A nanobody against bacterial ribosomal protein uL22

The target, uL22 of the bacterial large ribosomal subunit: MNFTATARYRRISTRRVRLVADLVRGRNVLDALKILKGTPKAGAIVLSEVIESARANAVEMDKQKNLRVNPDLFVVSELKIDGGPIIKRFRPMSMGRAGKIRRRTTHITAVLSDGQPKEKQRRRK

The starting nanobody: QVQLVESGGGLVQVGGSLRLSCVVSGSISIYSAMGWYRQAPGKRREMVADITSDGTTIYAGSVKGRFTISRDNAKKTSYLQMNNVKPEDTGVYYCRLVDKTVYWGQGTQVTVSS

Computed backbone of the complex, before any changes:
Amino acid sequence: MNFTATARYRRISTRRVRLVADLVRGRNVLDALKILKGTPKAGAIVLSEVIESARANAVEMDKQKNLRVNPDLFVVSELKIDGGPIIKRFRPMSMGRAGKIRRRTTHITAVLSDGQPKEKQRRRK
Amino acid sequence: QVQLVESGGGLVQVGGSLRLSCVVSGSISIYSAMGWYRQAPGKRREMVADITSDGTTIYAGSVKGRFTISRDNAKKTSYLQMNNVKPEDTGVYYCRLVDKTVYWGQGTQVTVSS
Repeated sequence: MNFTATARYRRISTRRVRLVADLVRGRNVLDALKILKGTPKAGAIVLSEVIESARANAVEMDKQKNLRVNPDLFVVSELKIDGGPIIKRFRPMSMGRAGKIRRRTTHITAVLSDGQPKEKQRRRK
Repeated sequence: QVQLVESGGGLVQVGGSLRLSCVVSGSISIYSAMGWYRQAPGKRREMVADITSDGTTIYAGSVKGRFTISRDNAKKTSYLQMNNVKPEDTGVYYCRLVDKTVYWGQGTQVTVSS
């Protein structure tokens, strides 16, 4: 059973997020959040937000459908870090001029899974 | 590679006690989580207890107050102390390790007899 959240258009490079994602990919969600809390990098803040959002989605779905899941036992099974569009912005410069800046954006998808082996399902090639 | 070996299962009388052990072979990180799940015949595998790398414990409501999970990091072992067992505790108990991926043991049978 999987639960997902995506944060789009985050103003951080994919490289910075991927470095932090490697610390927590495949870990229990509580351990992952603790690692991220102790990591003084902007990528950790973003990943924490997306992971917490996926956990909240699981809680809400469980309330609606009575899935009998405990989101605190979930595993961070996937963290997909994709490049998004470059955002063009103006910044104030001295003497009343505005300079253009380009900011990379990143889309982050977190998938939480209950970590159980799937019940008897047929394999497809 | 990482392998999980459960032991300590068997027959126990209602109200009795049993201690399960799970030994991990291979290398695991300090951020590992360990746990126990069980499966009764005809039912889904359900969580019994989990313990995070820093010792935070989570229990299923049906076992809280009766079961205790602990871990010995030096021995790479988790323990499930089962006290005041009930017939509904009967099933196959699986050790679970979460460390970069999820590992499962092969299971040990616990049977609670009246």

The site on the target includes helical residues Leu30, Asp31, Lys34 and Leu73, strand residue Val75, and loops at Gly26 to Asn28, Arg68 to Asn70 and Asp114 to Gln116. All structures and binding effects here are inferred by computation rather than observed.

Numbering is sequential along each chain, not by an antibody scheme. Every swap is in the binder, and each variant is built on and compared with the reference, the best design so far.

Q: Binder Thr52, in CDR2, rests against target Leu30. Say we engineer Thr52Asn. Is the prediction a gain, a loss, or no real change in binding?

A: A gain, and this variant becomes the reference. Asn52 only grazes target Asn28, Leu30 and Asp31, and binder Lys100 loses a backbone hydrogen bond to target Gly26. These contacts do not explain the improvement.

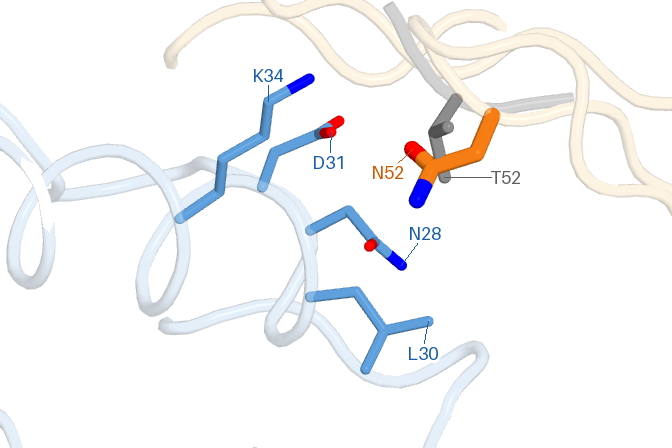
Thr52Asn near target Asn28, Leu30, Asp31 and Lys34, with the old side chain gray, the new one orange and target residues blue. Throughout, dashed lines are the polar contacts of just the one model drawn; the discussion ignores those that don't recur across predictions.

Q: Binder Asp50, in CDR2, lies against target Leu73. Give a verdict on Asp50Gly: tighter, looser, or the same predicted binding?

A: Tighter, so Gly50 is kept. It hardly reaches Leu73, while binder Met47 and Ile58 gain contact with target Asn70 and Asp72, respectively. Removing a carboxylate from beside a leucine probably spares the cost of burying a charge.

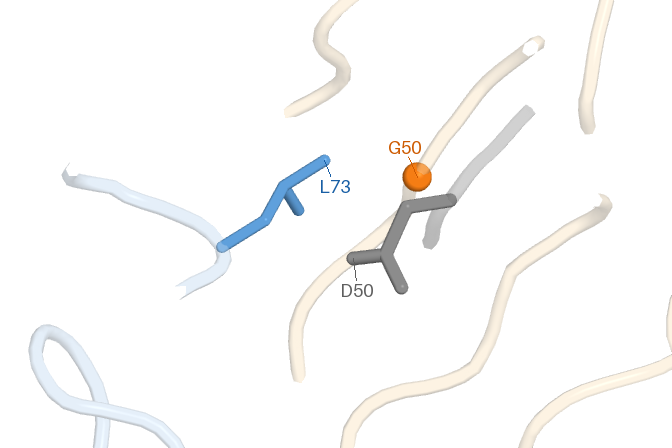
Asp50Gly beside target Leu73.

Q: Binder Asp99, in CDR3, forms a salt bridge with target Arg27. Does Asp99Trp leave predicted binding intact?

A: Yes, essentially untouched, and the reference stays. Trp99 lies against Arg27, while other contacts come and go. An aromatic face against arginine may compensate for the lost charge pair.

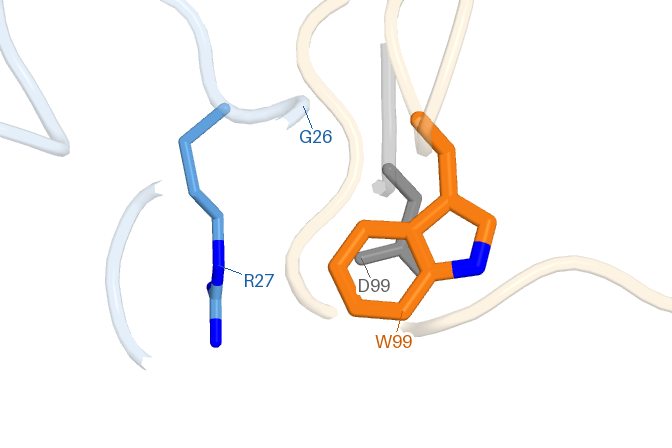
Asp99Trp with target Gly26 and Arg27.

Q: Binder Ser53, in CDR2, hydrogen-bonds to target Asp31. Is predicted binding better after Ser53Gly, or not?

A: Not. It is far worse, with no reliable placement on the target. Glycine removes the hydroxyl and makes the loop more flexible, suggesting that serine anchors CDR2 to Asp31.

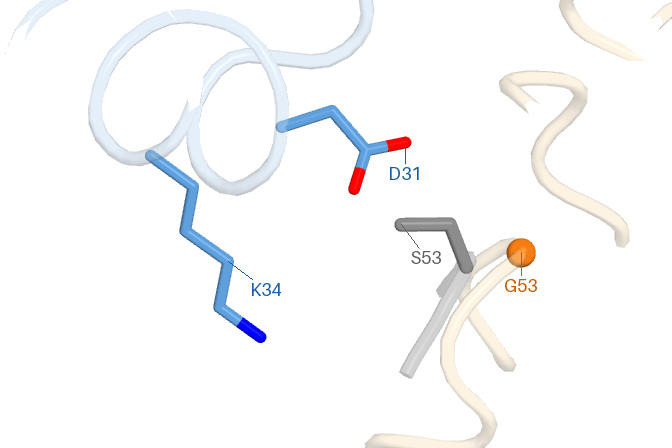
Ser53Gly with target Asp31 and Lys34.

Q: Binder Ile58, in CDR2, touches target Asn70, Asp72 and Leu73, and CDR3's Lys100 lies against the similarly charged target Arg27. What happens to predicted binding if we go with Ile58Tyr/Lys100His?

A: It gets much weaker, and the bound arrangement becomes uncertain. Tyrosine may be too bulky for isoleucine's place, but the two swaps cannot be separated.

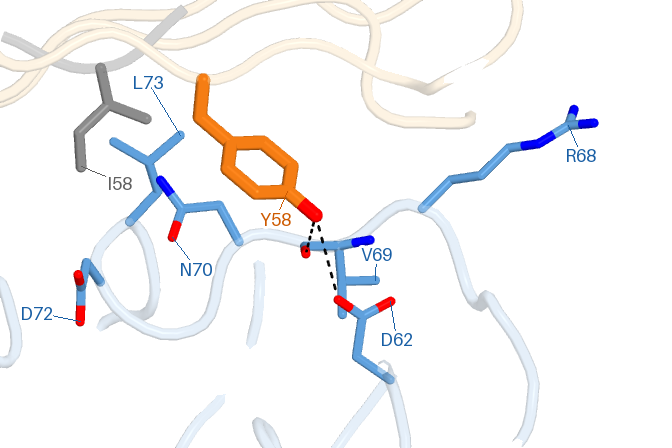
Ile58Tyr near target Arg68, Asn70, Asp72 and Leu73.

Q: Binder Ser29, in CDR1, hydrogen-bonds to target Arg27, and CDR3's Arg96 to the backbone of target Leu73 and Asp114. Say we introduce Ser29Arg/Arg96Pro. Is a gain, a loss, or no real change predicted?

A: A large loss, with no trustworthy complex. Proline cannot donate those hydrogen bonds, and Arg29 would bring positive charge toward Arg27. Either could be responsible.

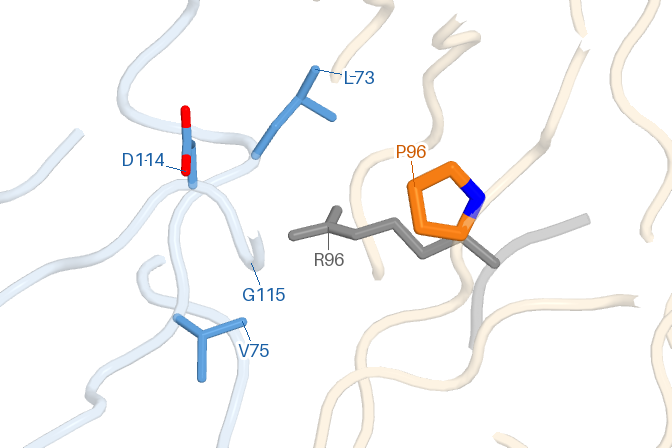
Arg96Pro with target Leu73, Val75, Asp114 and Gly115.

Q: Binder Val98, in CDR3, nestles against target Arg27, Asn28 and Val75. What is the verdict on Val98Tyr: tighter, looser, or the same in the model?

A: Much looser, and the binder finds no convincing position. A space that suits valine probably cannot take a phenol ring.

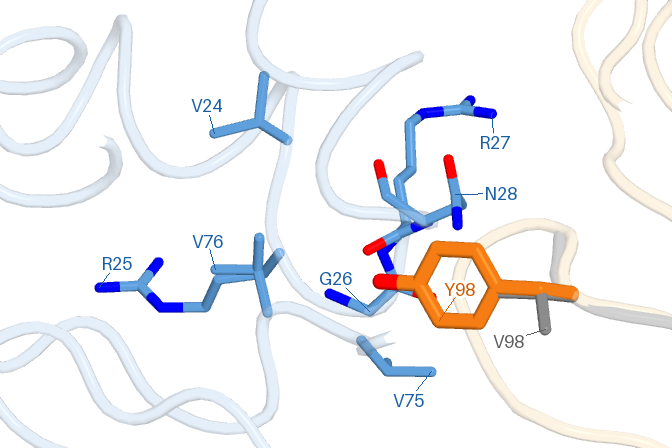
Val98Tyr overlaid on the reference pose, near target Arg27, Asn28 and Val75.

Q: Binder Tyr31, in CDR1, touches target Ile35, and CDR3's Val102 meets target Val75 and Gly115. Does Tyr31Phe/Val102Pro leave computed binding intact?

A: No, it severely impairs it, leaving the docking in doubt. Proline might distort the end of CDR3, though the loss of tyrosine's hydroxyl could also contribute.

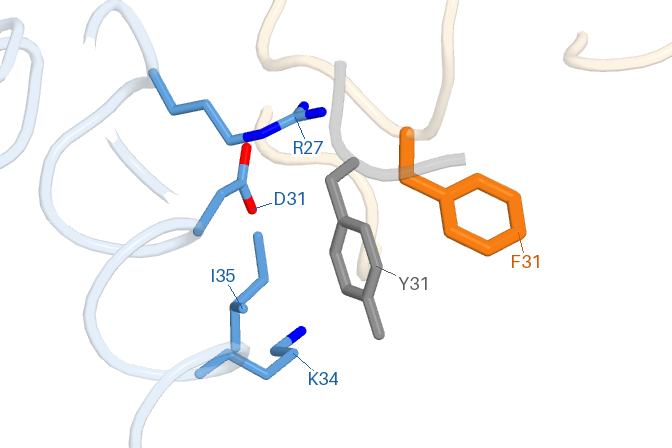
Tyr31Phe overlaid on the reference pose, with target Arg27, Asp31, Lys34 and Ile35.

Q: Binder Ser53 hydrogen-bonds to target Asp31, and binder Arg96 to the backbone of target Leu73 and Asp114. Is binding expected to be better after Ser53Gly/Arg96Lys, or not?

A: Not. It is far worse, with no dependable bound structure. Ser53Gly does this alone, so we learn only that lysine does not rescue it.

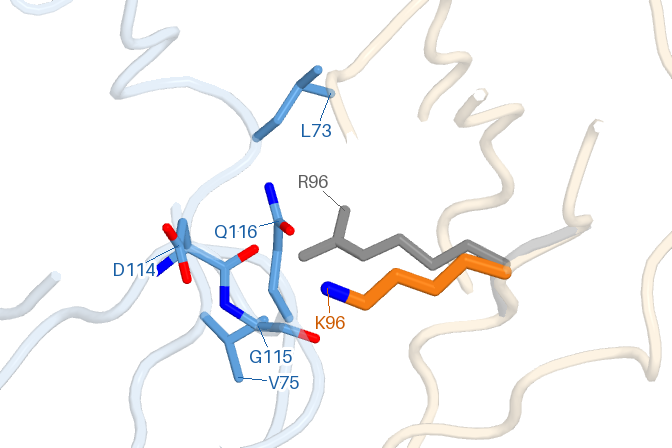
Arg96Lys overlaid on the reference pose, near target Leu73, Val75 and Asp114.

Q: Binder Tyr31 contacts target Ile35, while binder Asn52 skims target Asn28, Leu30 and Asp31. What happens to modelled binding with Tyr31Arg/Asn52Phe?

A: It improves, and both swaps enter the reference. Phe52 spreads across target Asn28, Leu30, Asp72 and Leu73, while Arg31 lies against target Arg27 despite their like charges. In the framework, binder Arg44 gains a salt bridge to target Asp114. Covering the leucines with a hydrophobic ring is a plausible benefit, although neither swap is tested alone.

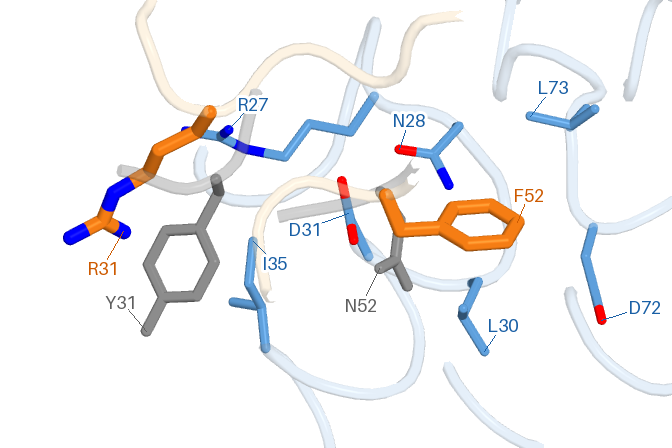
Tyr31Arg/Asn52Phe with target Arg27, Asn28, Leu30, Ile35, Asp72 and Leu73.

Q: Binder Ala33, in CDR1, sits against target Asn28. Say we engineer Ala33Asn. Should we expect a gain, a loss, or no real change?

A: A large predicted loss, with no clear binding mode. There may be room here for little more than a methyl group.

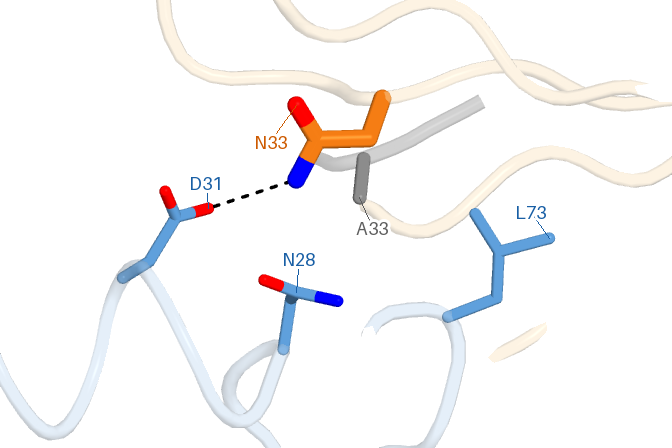
Ala33Asn with target Asn28, Asp31 and Leu73.

Q: Binder Ser53 hydrogen-bonds to target Asp31, and binder Lys100 now pairs backbone to backbone with target Gly26. Give a verdict on Ser53Glu/Lys100His: tighter, looser, or the same predicted binding?

A: Far looser, and the model cannot settle on a complex. Glutamate would put a negative charge beside Asp31 in place of a hydrogen-bond donor. His100 also appears in an earlier unsuccessful pair, so it remains a suspect.

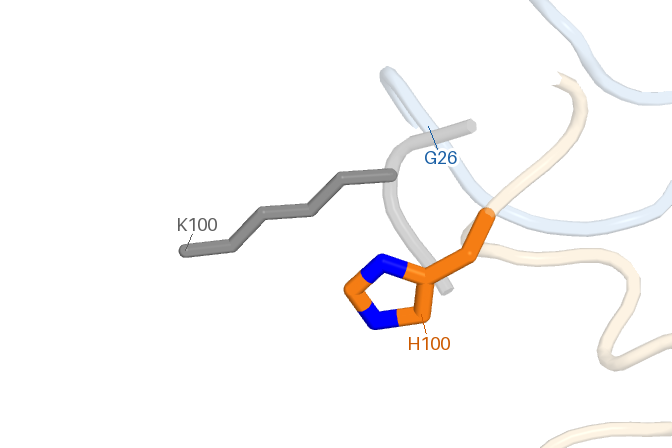
Lys100His overlaid on the reference pose, beside target Gly26.

Q: Binder Ser29 now just brushes target Arg27, and CDR2's Asp54 forms a salt bridge with target Lys34. Does Ser29Arg/Asp54Tyr leave predicted binding intact?

A: No, it greatly weakens it. Arg29 finds no lasting partner, Tyr54 leans on Lys34 without a charge pair, and binder Arg31 loses its packing against Arg27. Either the added positive charge or the missing salt bridge might matter.

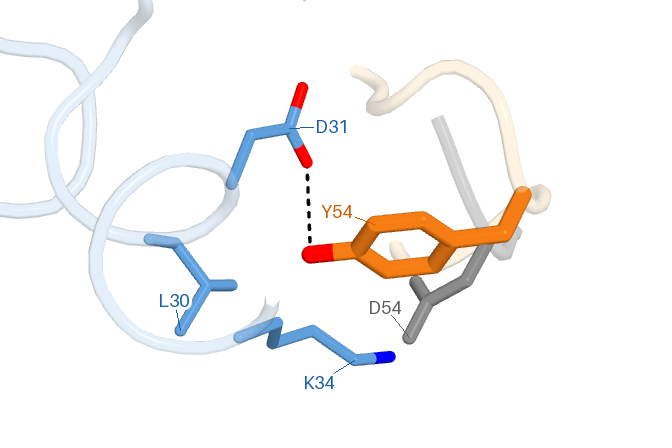
Asp54Tyr with target Leu30, Asp31 and Lys34.

Q: Binder Asp54 pairs with target Lys34, and binder Ile58 touches target Asn70 and Leu73. Is computed binding better after Asp54Gln/Ile58Thr, or not?

A: Not. It is much worse. Gln54 still touches Lys34, and Thr58 hydrogen-bonds to Asn70 while meeting Leu73. However, the salt bridges from binder Asp54 to target Lys34 and binder Arg44 to target Asp114 both disappear. Threonine may cover the leucine less well, but its effect is not isolated.

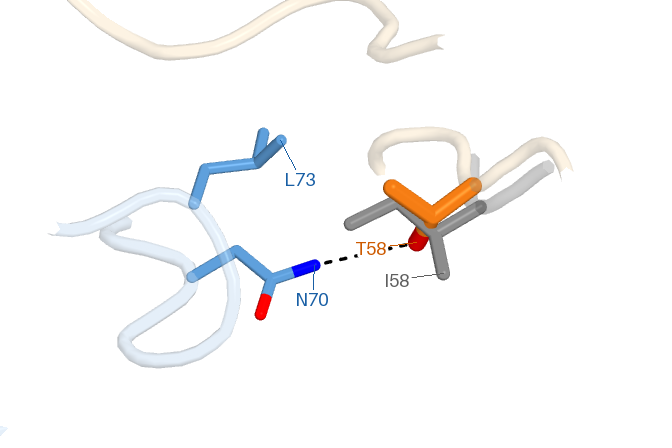
Ile58Thr with target Asn70 and Leu73.

Q: Binder Phe52 covers target Asn28, Leu30, Asp72 and Leu73, and binder Val98 contacts target Asn28 and Val75. What happens to predicted binding if we choose Phe52Glu/Val98Trp?

A: It weakens sharply, and no credible pose emerges. Glutamate would bring charge to the leucines, while tryptophan is even larger than the tyrosine already rejected at 98. Both are plausible causes.

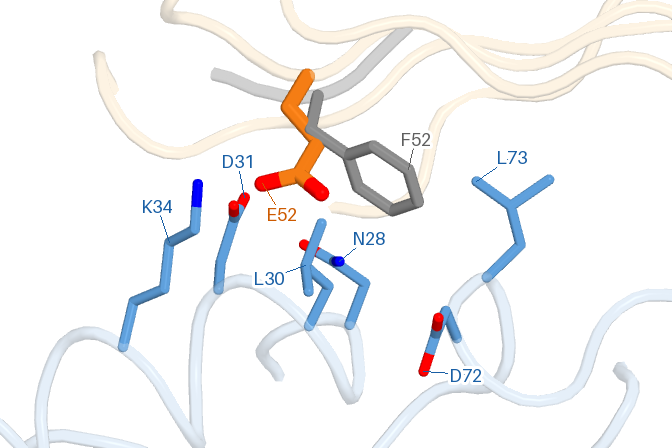
Phe52Glu overlaid on the reference pose, near target Asn28, Leu30, Asp72 and Leu73.

Q: Binder Asp54 has its salt bridge to target Lys34. Say we make Asp54Lys. Is the prediction a gain, a loss, or no real change?

A: A large loss, with the binder's placement unresolved. Reversing the charge probably turns attraction to Lys34 into repulsion.

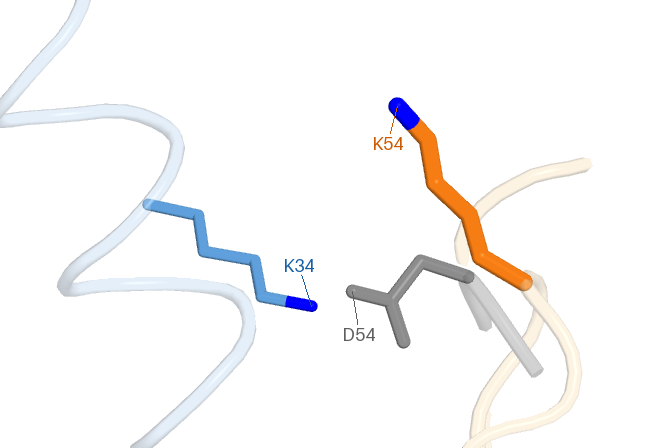
Asp54Lys beside target Lys34.

Q: Binder Asp54 pairs with target Lys34, while binder Arg96 touches target Leu73 and hydrogen-bonds to its backbone and that of Asp114. Your verdict on Asp54Gln/Arg96Tyr: tighter, looser, or the same modelled binding?

A: Tighter, and both swaps are carried forward. Gln54 makes no persistent target contact. Tyr96 keeps the hydrogen bond to the Leu73 backbone and lies against Leu73 and Asp114. Binder Val102 now reaches Asp114, and framework Trp104 hydrogen-bonds to that residue's backbone. Tyrosine plausibly helps by combining a donor with a broad ring, though the swaps share the result. The Lys34 salt bridge is dispensable in this combination.

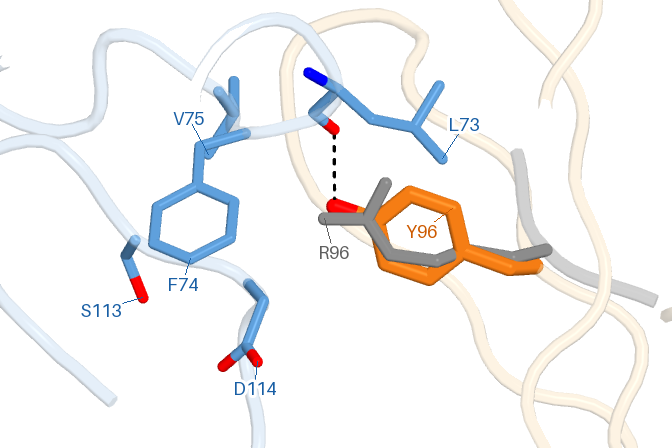
Arg96Tyr near target Leu73, Val75 and Asp114.

Q: In CDR1, binder Ala33 contacts target Asn28, and binder Gly35 scarcely reaches target Leu73. Does Ala33Leu/Gly35Ala leave predicted binding intact?

A: No, it badly impairs it. Leu33 meets Leu73 instead of Asn28, and Ala35 still only grazes Leu73. Binder Tyr37 and Met47 gain contact with that leucine too, but binder Ser53 loses its hydrogen bond to target Asp31. The extra bulk may push CDR2 off its anchor.

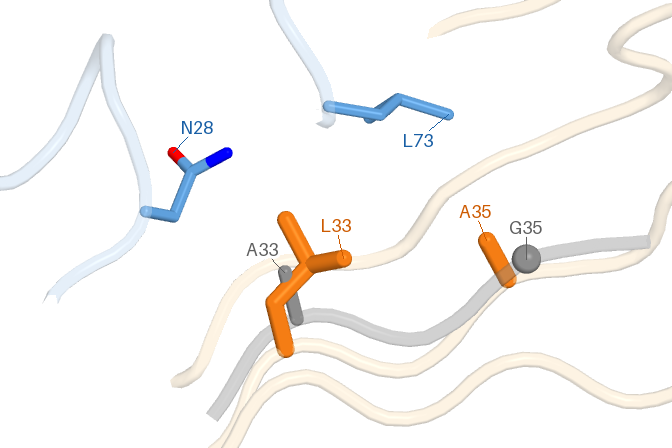
Ala33Leu/Gly35Ala with target Asn28 and Leu73.

Q: Binder Tyr96 hydrogen-bonds to the backbone of target Leu73 and touches Leu73 and Asp114, while binder Val102 meets target Val75, Asp114 and Gly115. Is predicted binding better after Tyr96Arg/Val102Phe, or not?

A: Not. It is far worse. Arg96 recovers its earlier hydrogen bonds, and Phe102 contacts target Val75, Ser113 and Gly115. But binder Val98 leaves Val75, and binder Met47 and Trp104 lose their hydrogen bonds to the backbones of target Arg68 and Asp114. Crowding by phenylalanine, the loss of tyrosine, or both may be responsible.

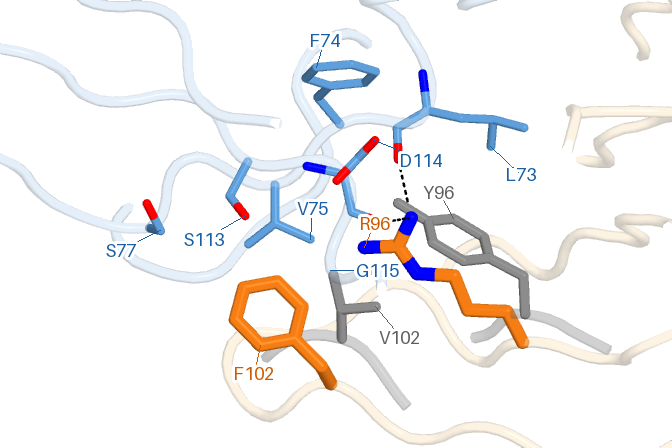
Tyr96Arg/Val102Phe near target Leu73, Val75, Ser113, Asp114 and Gly115.

The best design overall carries Tyr31Arg/Asp50Gly/Thr52Phe/Asp54Gln/Arg96Tyr relative to the start. It is predicted to bind far better, with a confidently modelled interface.

Its sequence: QVQLVESGGGLVQVGGSLRLSCVVSGSISIRSAMGWYRQAPGKRREMVAGIFSQGTTIYAGSVKGRFTISRDNAKKTSYLQMNNVKPEDTGVYYCYLVDKTVYWGQGTQVTVSS

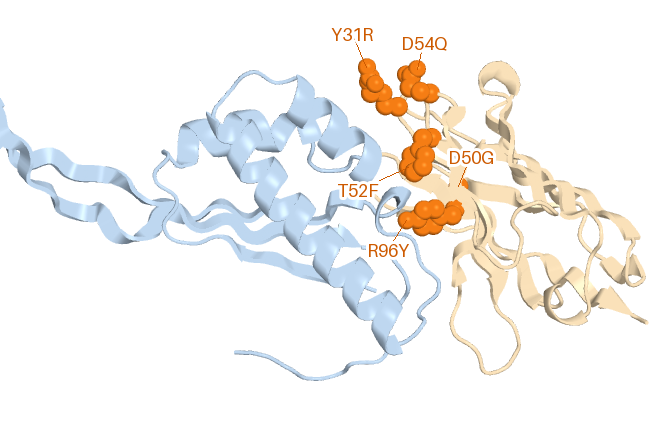
The final complex, with the target pale blue, the binder pale orange and side chains differing from the start as orange spheres.

For this target, the predictions favor uncharged binder residues around its Leu30 and Leu73: glycine at 50 and, on the evidence of paired swaps, phenylalanine at 52 and tyrosine at 96. They favor keeping binder Ser53 as a hydrogen-bond partner for target Asp31, a small Ala33 against target Asn28, and compact valines at 98 and 102 against target Val75. Around this core, binder Ile58 meets target Asn70, Glu46 forms a salt bridge with target Arg68, and Met47, Lys100 and Trp104 hydrogen-bond to the target's backbone.

The predictions argue against glycine at binder position 53, larger side chains at 33 or 98, and positive charge at 54 facing target Lys34. Proline in CDR3, acids at 52 or 53, Arg29, His100 and replacements for Ile58 are also suspect, though tested only in pairs. The salt bridges from binder positions 54 and 99 appear replaceable, so the predictions give more weight to a close fit around the leucines and the Ser53 anchor than to keeping every charge pair.